The target was excisionase from Paraburkholderia saeva.

Target sequence: MSLNFRPVVWVTVEKAAELTGRSMDSFNHLVRDGRLVEGKHWKWSPDNRRHINLEAYDEWVETSSSKGSTRGRRPSMSAPTANE

Starting antibody Fv, numbered sequentially along each chain: VH: EVQLQESGPSLVKPSQTLSLTCSVTGDSITYNFWSWIRKFPGNKLEYMGYIHVSGGASYHPSLKSRISITRDTSKNQYYLQLNSVTTEDTATYYCASDLNPVWGAGTTVTVSS VL: DIVLTQSPATLSVTPGDSVSLSCRASQSIINNLHWYQQKSHESPRLLIKYISTLLSGIPSRFSGSGSGTDFTLSINSVETEDFGMYFCQQLSADTSTFGGGTKLEIK

This is the structural model for those sequences.
């Protein structure tokens, strides 16, 4: 007998960071800036934890470039909080 | 139900350090953004800064040379320290969560000789 | 810093009037613009988040609109409990700012 694994739509910010390679602080800043929309890209779970909709996030990533730029902003994304 | 309560002195002398505590109940302070906000006489609000989920802090540029926001997760508390106060720092100080906001009742601090 | 300029500073009305409160930003805002009410001796209460989303428990006579740099809080048919201060707020990764407020008072 095998169990079918269904896709997880909503994951904690911690898991989203693990899966996407974006830091937790970077996700939290996107939320504060309003770049990710509550109810669409992220929400509070009933126990007051932020969750990310991975499908909506992937769609959001696709909307940011019409020219196919490969120039990442890796340092910029990780720098703002020097910690945190 | 999440609740926040400020505590600390109501009177501080010029040039001294203002220290306030926010006690949080009903949620862990590791799961939201937690801020200090003050309201001046004349009803102006100033966002002073917040503590990140990771435990670091971000501050209003005008305050960054004299402000510190820290936390103690074992007590579920976070703190404001504002150095070198002047009478212009007289205000009602609030602690608050930023996303899905809940505010404390506020504590009035007077800076006077 | 994003400066939020609220106008008018004071708005005197009779219960039943409809009003609009303005918040203008010095830079374009994506959607992180929020509206608070503060009555005397109370903490601020969030009315509207993300420009137009009314919080649960807030009367439907409140609404928010706008984009870019120009934002409006509207109250359709003001009730006596609506008198007080109204603030707009922007919330960003670096910091947050509040407008100077509009006092809604009885004429």
């Amino acid at each position: 007998m095998s169990l079918n694994f269904r896709p997880v739509v909503w994951v904690t910010v911690e898991k989203a960071a693990e899966l996407t390679g974006r830091s937790m602080d970077s996700f939290n800043h996107l939320v504060r800036d309003g770049r990710l929309v509550e109810g669409k890209h992220w929400k509070w779970s009933p126990d007051n934890r932020r969750h990310i909709n991975l499908e909506a996030y992937d769609e959001w990533v696709e909307t940011s470039s019409s020219k196919g730029s490969t120039r990442g902003r890796r340092p910029s994304m990780s720098a703002p909080t020097a910690n945190e | 139900e999440v609740q926040l309560q400020e505590s600390g002195p109501s009177l501080v002398k010029p040039s001294q350090t203002l220290s306030l505590t926010c006690s949080v109940t009903g949620d862990s302070i590791t799961y939201n953004f937690w801020s200090w906000i003050r309201k001046f006489p004349g009803n102006k609000l100033e966002y002073m800064g917040y503590i990140h989920v990771s435990g670091g802090a971000s501050y209003h540029p005008s305050l960054k040379s004299r402000i510190s926001i820290t936390r103690d997760t074992s007590k579920n508390q976070y703190y404001l320290q504002l150095n070198s106060v002047t009478t212009e720092d007289t205000a009602t100080y609030y602690c608050a969560s930023d996303l899905n906001p809940v505010w404390g009742a506020g504590t009035t601090v007077t800076v006077s000789s | 810093d994003i400066v939020l300029t609220q106008s008018p500073a004071t708005l005197s009305v009779t219960p039943g009037d409809s009003v609009s409160l303005s918040c203008r930003a010095s830079q374009s805002i994506i959607n992180n613009l929020h509206w608070y009410q503060q009555k005397s001796h109370e903490s601020p209460r969030l009315l509207i988040k993300y420009i137009s989303t009314l919080l649960s428990g807030i009367p439907s006579r409140f609404s928010g609109s706008g984009s870019g740099t120009d934002f409006t809080l509207s109250i359709n048919s003001v009730e006596t409990e609506d008198f007080g201060m109204y603030f707009c707020q922007q919330l960003s990764a670096d910091t947050s700012t509040f407008g100077g407020g509009t006092k809604l008072e009885i004429k």

All structures and effects on binding described here were computed predictions, not laboratory measurements.

The first candidate changed heavy leucine 99 to glutamine in CDR-H3 and light serine 92 to glutamate in CDR-L3. The leucine had grazed target Val31, Trp44 and Arg50, while the serine's backbone hydrogen-bonded to target Arg32. The variant was predicted to lose much of its affinity. It had no reliable pose, and neither replacement could be blamed alone. The starting design remained the template, the best design so far and the basis for the next candidate.

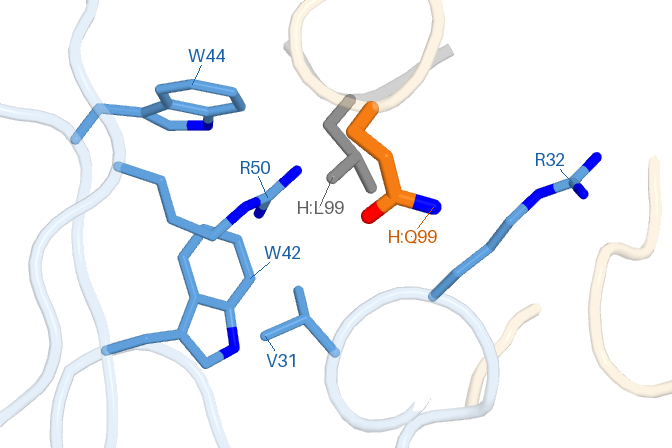
Heavy leucine 99 to glutamine, with the old side chain in gray, the new one in orange, and target Val31, Trp44, Arg50 and their neighbours in blue. Dashes in these pictures mark polar contacts in a single prediction; the discussion ignores those that don't recur across predictions.

Next came heavy tyrosine 31 to leucine, in CDR-H1, where the tyrosine lay against target Arg49. Once this replacement was made, the modelled interaction was undermined. The complex could not be placed with confidence, but a purely aliphatic side chain may have been a poor partner for this arginine-bearing strand.

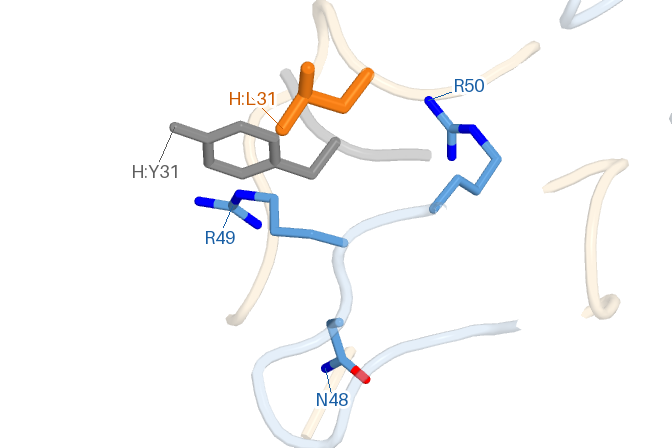
Heavy tyrosine 31 to leucine, beside target Asn48, Arg49 and Arg50.

Heavy glycine 55 to alanine, in CDR-H2, was paired with light alanine 93 to proline, in CDR-L3. The glycine had no lasting contact, whereas light Ala93 rested on target His29 and hydrogen-bonded through its backbone to target Asp33. The pair rendered the binder less potent in the prediction. No dependable pose emerged. Proline lacks an amide hydrogen and might have disrupted that bond, although its effect was not isolated.

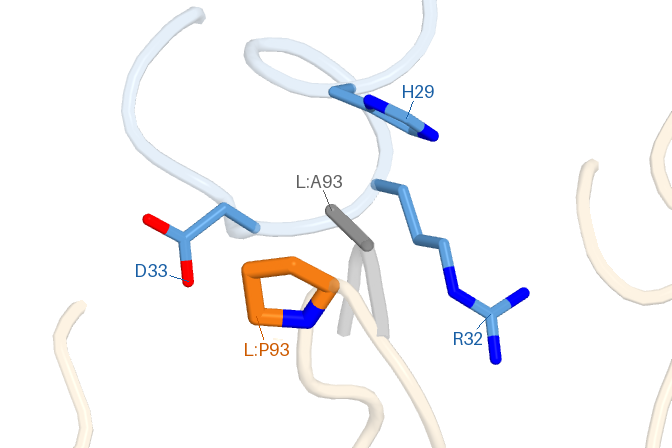
Light alanine 93 to proline, with target His29, Arg32 and Asp33.

Another candidate combined heavy glycine 56 to leucine, in CDR-H2, with light leucine 91 to alanine, in CDR-L3. This glycine also lacked a steady partner, while light Leu91 packed against target Arg32. The variant's expected affinity fell sharply, and its placement was uncertain. Removing support from the arginine or crowding the heavy-chain loop could each have contributed.

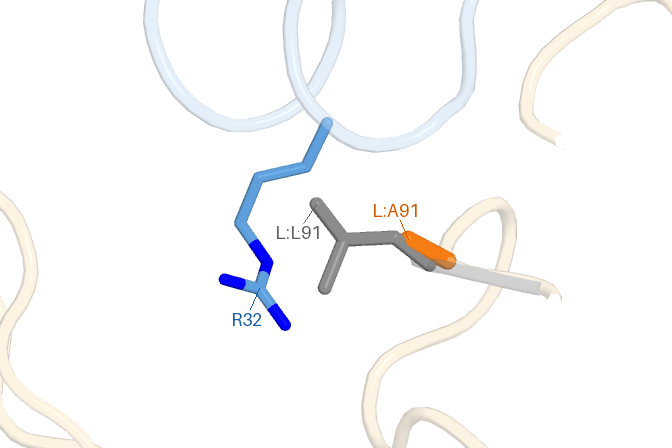
Light leucine 91 to alanine, superimposed on the template's pose beside target Arg32.

In CDR-L1, light isoleucine 30 to aspartate altered a residue that only brushed target Gly34 and Arg35. With the aspartate in place, the predicted interaction was severely undermined. There was no trustworthy pose, and such faint original contacts did not explain so large a loss.

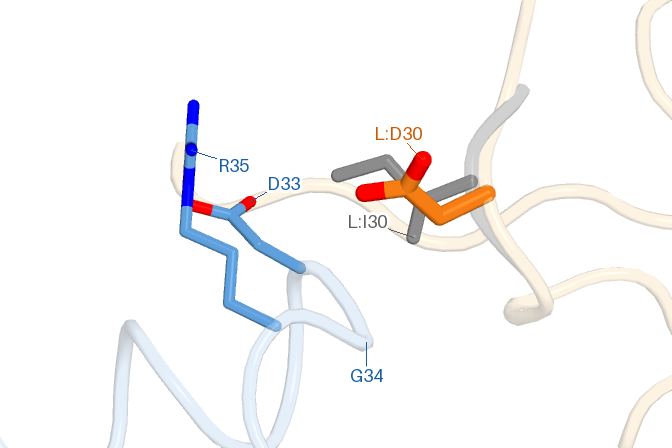
Light isoleucine 30 to aspartate, overlaid on the template's pose near target Asp33, Gly34 and Arg35.

Heavy tyrosine 31 to aspartate returned to the ring lying against target Arg49. This replacement was predicted to leave the binder about as potent as the template. The aspartate packed against target Arg50, forming a salt bridge and a backbone hydrogen bond with it. Elsewhere, heavy Leu99 settled onto target Val31, but heavy Ser54 lost its hydrogen bond to target Asp25. Gains and losses plausibly cancelled, and the tyrosine stayed.

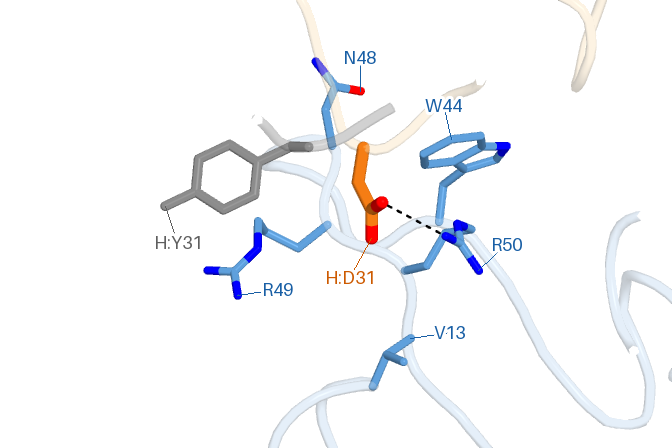
Heavy tyrosine 31 to aspartate, with target Trp44, Asn48, Arg49 and Arg50.

Light tyrosine 50 to phenylalanine removed the hydroxyl from a CDR-L2 residue packed against target Glu38. The variant was predicted to gain affinity. The ring now met target Trp42, suggesting that a less polar aromatic residue was better accommodated against the indole than tyrosine had been beside the carboxylate. This candidate became the template.

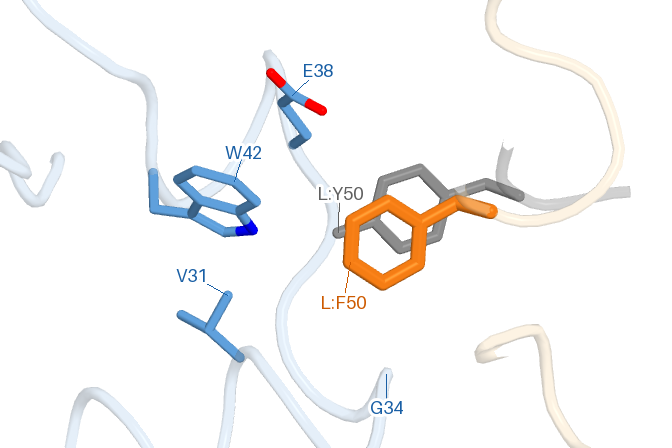
Light tyrosine 50 to phenylalanine, among target Val31, Gly34, Glu38 and Trp42.

Heavy asparagine 32 to histidine changed a CDR-H1 residue that, in this template, hydrogen-bonded to target Arg50. Once histidine was introduced, the computed interaction was greatly weakened. No convincing pose was found. Perhaps the larger ring could not be accommodated among the neighbours it had in this particular template.

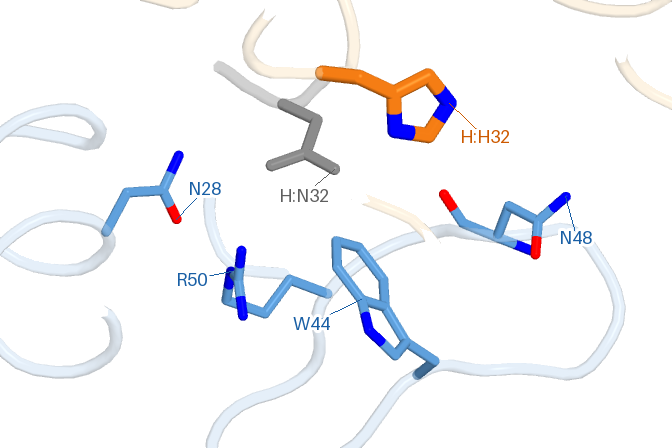
Heavy asparagine 32 to histidine, superimposed on the template's pose with target Asn28, Trp44, Asn48 and Arg50.

Heavy aspartate 98 to proline, in CDR-H3, came together with light asparagine 31 to glutamine, in CDR-L1. The aspartate formed a salt bridge with target Arg32, and the asparagine lay against target Gly34. Together the replacements rendered the binder far less potent in the model, with no settled pose. Losing the charge pair while constraining the loop was a plausible cause, but the glutamine's share remained unknown.

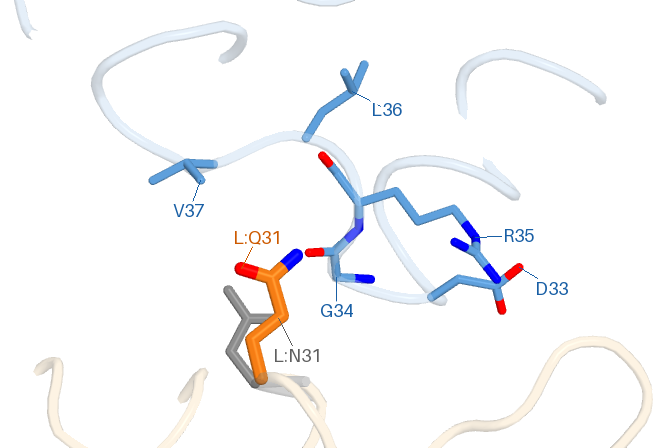
Light asparagine 31 to glutamine, overlaid on the template's pose near target Asp33, Gly34 and Arg35.

Heavy phenylalanine 33 to aspartate exchanged a CDR-H1 ring, packed against target Asp25, Asn28 and His29, for a short acid. The variant's predicted affinity rose. The pose shifted, leaving the aspartate in only glancing contact with target Asn28, Arg32 and Arg50, while heavy Asn100 came to rest on target Trp44. Removing bulk may have let the partners settle more comfortably, with the two arginines favoring a negative charge nearby. The replacement joined light Phe50 in the template.

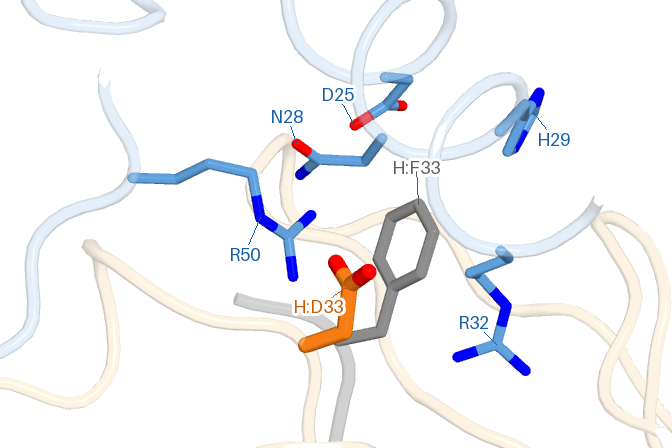
Heavy phenylalanine 33 to aspartate, with target Asp25, Asn28, His29, Arg32 and Arg50.

Light threonine 95 to aspartate placed an acid in CDR-L3, where the threonine just reached target Arg32. After this replacement, the modelled interaction was essentially preserved. The aspartate remained equally peripheral and formed no salt bridge, which probably explained why the complementary charge added nothing evident. The template kept its threonine.

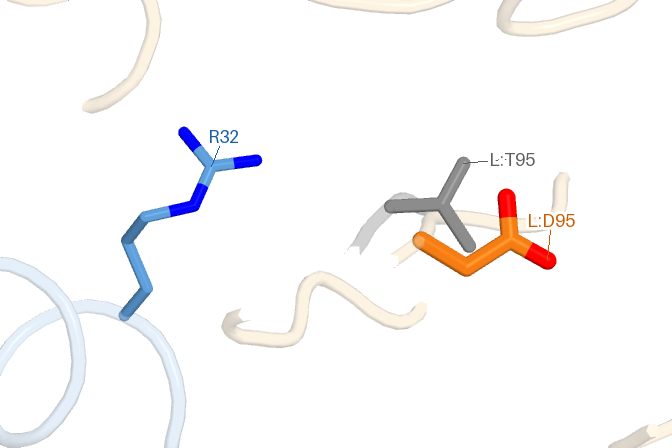
Light threonine 95 to aspartate, beside target Arg32.

Heavy aspartate 33 to tyrosine put a ring back where the acid skimmed target Asn28, Arg32 and Arg50. The replacement was expected to make the binder less potent. Yet the tyrosine packed against target Asn28, His29 and Arg32 and hydrogen-bonded to target His29 and the backbone of target Asp25, while heavy Tyr31 reached target Glu14. These added contacts did not explain the loss. Since both aromatic residues fared worse than aspartate, small size or negative charge seemed to matter more here, and the aspartate stayed.

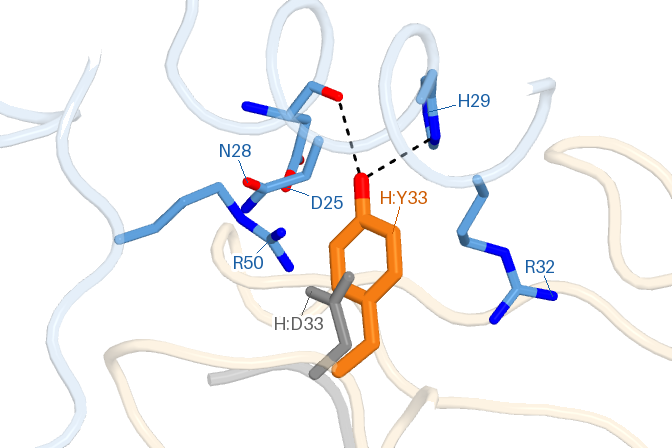
Heavy aspartate 33 to tyrosine, among target Asp25, Asn28, His29, Arg32 and Arg50.

Light phenylalanine 50 to methionine substituted a flexible chain for the ring resting on target Trp42. This variant was computed to lose affinity. Methionine found no stable contact, although hydrogen bonds appeared from heavy Asp33 to target Asn28 and from light Asn32 to the backbone of target Arg32. Hydrophobicity alone was apparently no substitute for a flat, rigid ring, and phenylalanine was retained.

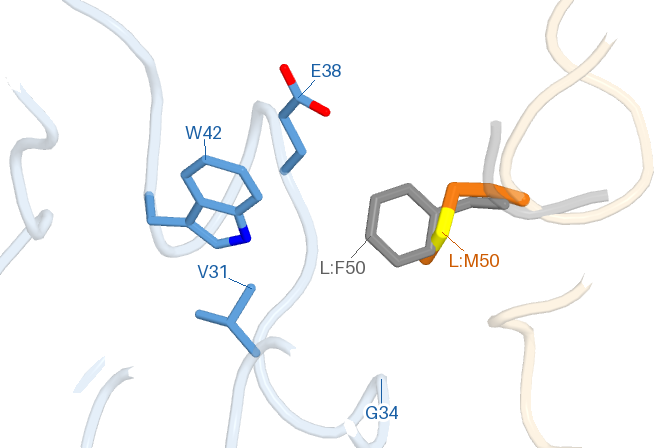
Light phenylalanine 50 to methionine, with target Val31, Gly34, Glu38 and Trp42.

Light alanine 93 to serine added a hydroxyl to the residue that lay on target His29 and bonded through its backbone to target Asp33. With serine installed, the predicted interaction remained much as in the template. Both contacts survived, and a further hydrogen bond to target Asp33 appeared. That bond may only have repaid the cost of taking water away from the polar groups. The serine was not carried forward.

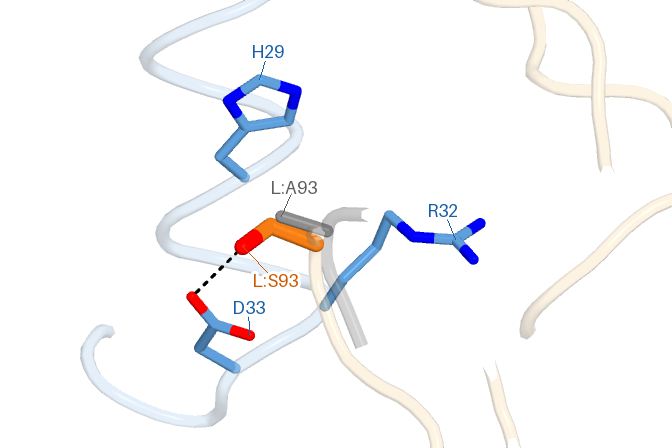
Light alanine 93 to serine, beside target His29, Arg32 and Asp33.

Heavy aspartate 27 to proline changed a CDR-H1 residue that by now had only marginal contact with target Asp47 and Asn48. The replacement left the binder about equally potent in the prediction. Proline packed against target Asn48, and heavy Asp33 gained a hydrogen bond to target Asn28. The position seemed tolerant, probably because it contributed little in this pose, and the template was unchanged.

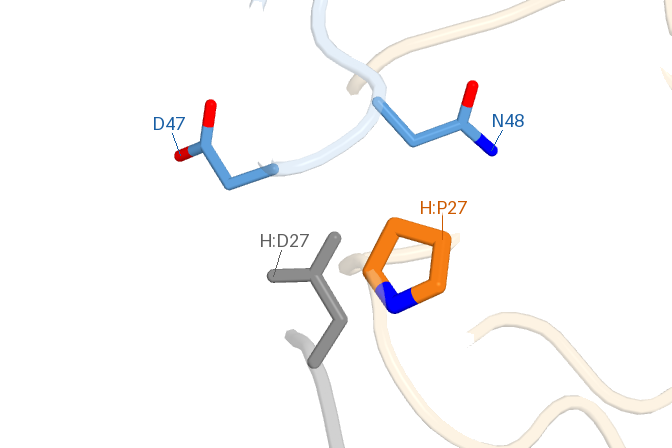
Heavy aspartate 27 to proline, near target Asp47 and Asn48.

Light asparagine 32 to histidine enlarged a CDR-L1 residue that sat against target Asp33. The variant was predicted to lose a great deal of affinity. Histidine nevertheless kept that packing and hydrogen-bonded to the backbones of target Arg32 and Asp33, so the contacts offered no explanation. The asparagine remained.

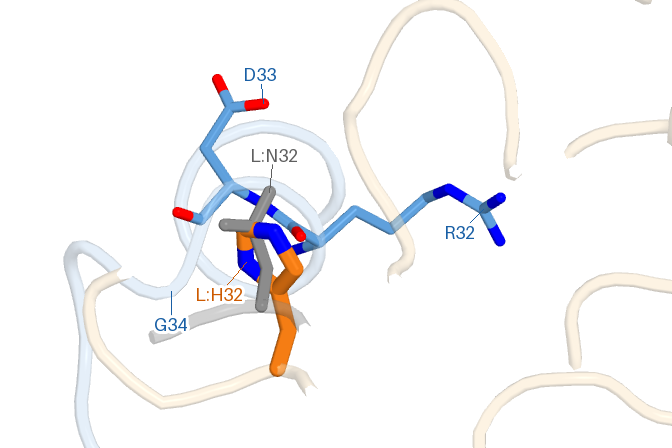
Light asparagine 32 to histidine, with target Arg32, Asp33 and Gly34.

Heavy asparagine 32 to histidine was then combined with light serine 92 to threonine. The asparagine now lay against target Trp44, and the serine's backbone hydrogen-bonded to target Arg32. Once both replacements were made, the modelled interaction was strengthened, and both were kept. Histidine packed against target Trp44 and Asn48 and bonded to the latter's backbone, while threonine preserved the serine's bond.

The pose also shifted. Heavy Asp98 moved its salt bridge from target Arg32 to Arg50 and met target Trp44. Heavy Asn100 left that tryptophan, light Phe50 left target Trp42, and heavy Asp33 approached the like-charged target Asp25. The same histidine had fared badly earlier, so the smaller neighbour at heavy position 33 may have made room for it, but its contribution could not be separated from the threonine's.

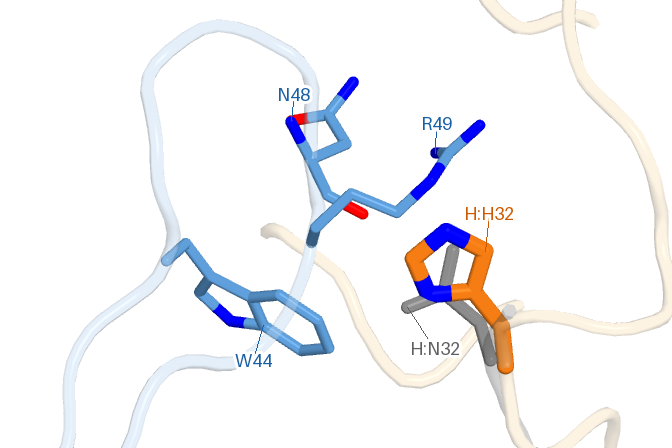
Heavy asparagine 32 to histidine, beside target Trp44, Asn48 and Arg49.

That candidate was the best overall, with far better predicted binding than the starting design: VH: EVQLQESGPSLVKPSQTLSLTCSVTGDSITYHDWSWIRKFPGNKLEYMGYIHVSGGASYHPSLKSRISITRDTSKNQYYLQLNSVTTEDTATYYCASDLNPVWGAGTTVTVSS VL: DIVLTQSPATLSVTPGDSVSLSCRASQSIINNLHWYQQKSHESPRLLIKFISTLLSGIPSRFSGSGSGTDFTLSINSVETEDFGMYFCQQLTADTSTFGGGTKLEIK

It carried heavy asparagine 32 to histidine, heavy phenylalanine 33 to aspartate, light tyrosine 50 to phenylalanine and light serine 92 to threonine, and its interface was modelled with confidence.

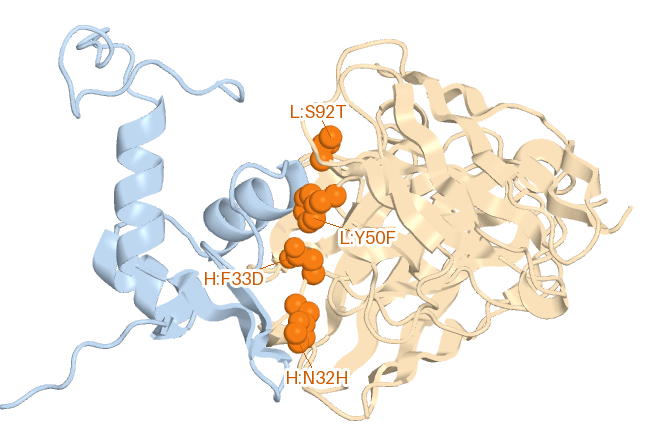
The whole final complex, with the target in pale blue, the binder in pale orange and the side chains that differ from the start as orange spheres.

The predictions favored a binder that surrounded target Arg32, with bulky side chains at heavy Tyr50 and light Leu91 for packing, and hydrogen bonds from heavy Tyr47 and the backbones of light Thr92 and Thr95. Nearby, heavy Val53 covered target Met24, heavy Ser54 bonded to target Asp25, and a small residue at light position 93, alanine or serine, suited target His29 and Asp33. Light Asn31 and Asn32 lay against target Gly34 and Asp33, respectively. Target Trp44 and Asn48 took packing from heavy His32 and Leu99, while complementary charges paired heavy Asp27 with target Arg49, heavy Asp98 with target Arg50, and light Lys49 with target Glu38.

The clearest predicted preferences were for a small acid over an aromatic ring at heavy position 33, phenylalanine over tyrosine or methionine at light position 50, and tyrosine or aspartate over leucine at heavy position 31. Heavy His32 was favored only in the company of heavy Asp33 and light Thr92. The predictions argued against aspartate at light position 30 and histidine at light position 32. Less certainly, because they came in pairs, they also disfavored replacements that trimmed light Leu91, put glutamate at light position 92, or introduced proline at heavy position 98 or light position 93. Extra hydrogen bonds alone were a poor guide to predicted affinity for this target.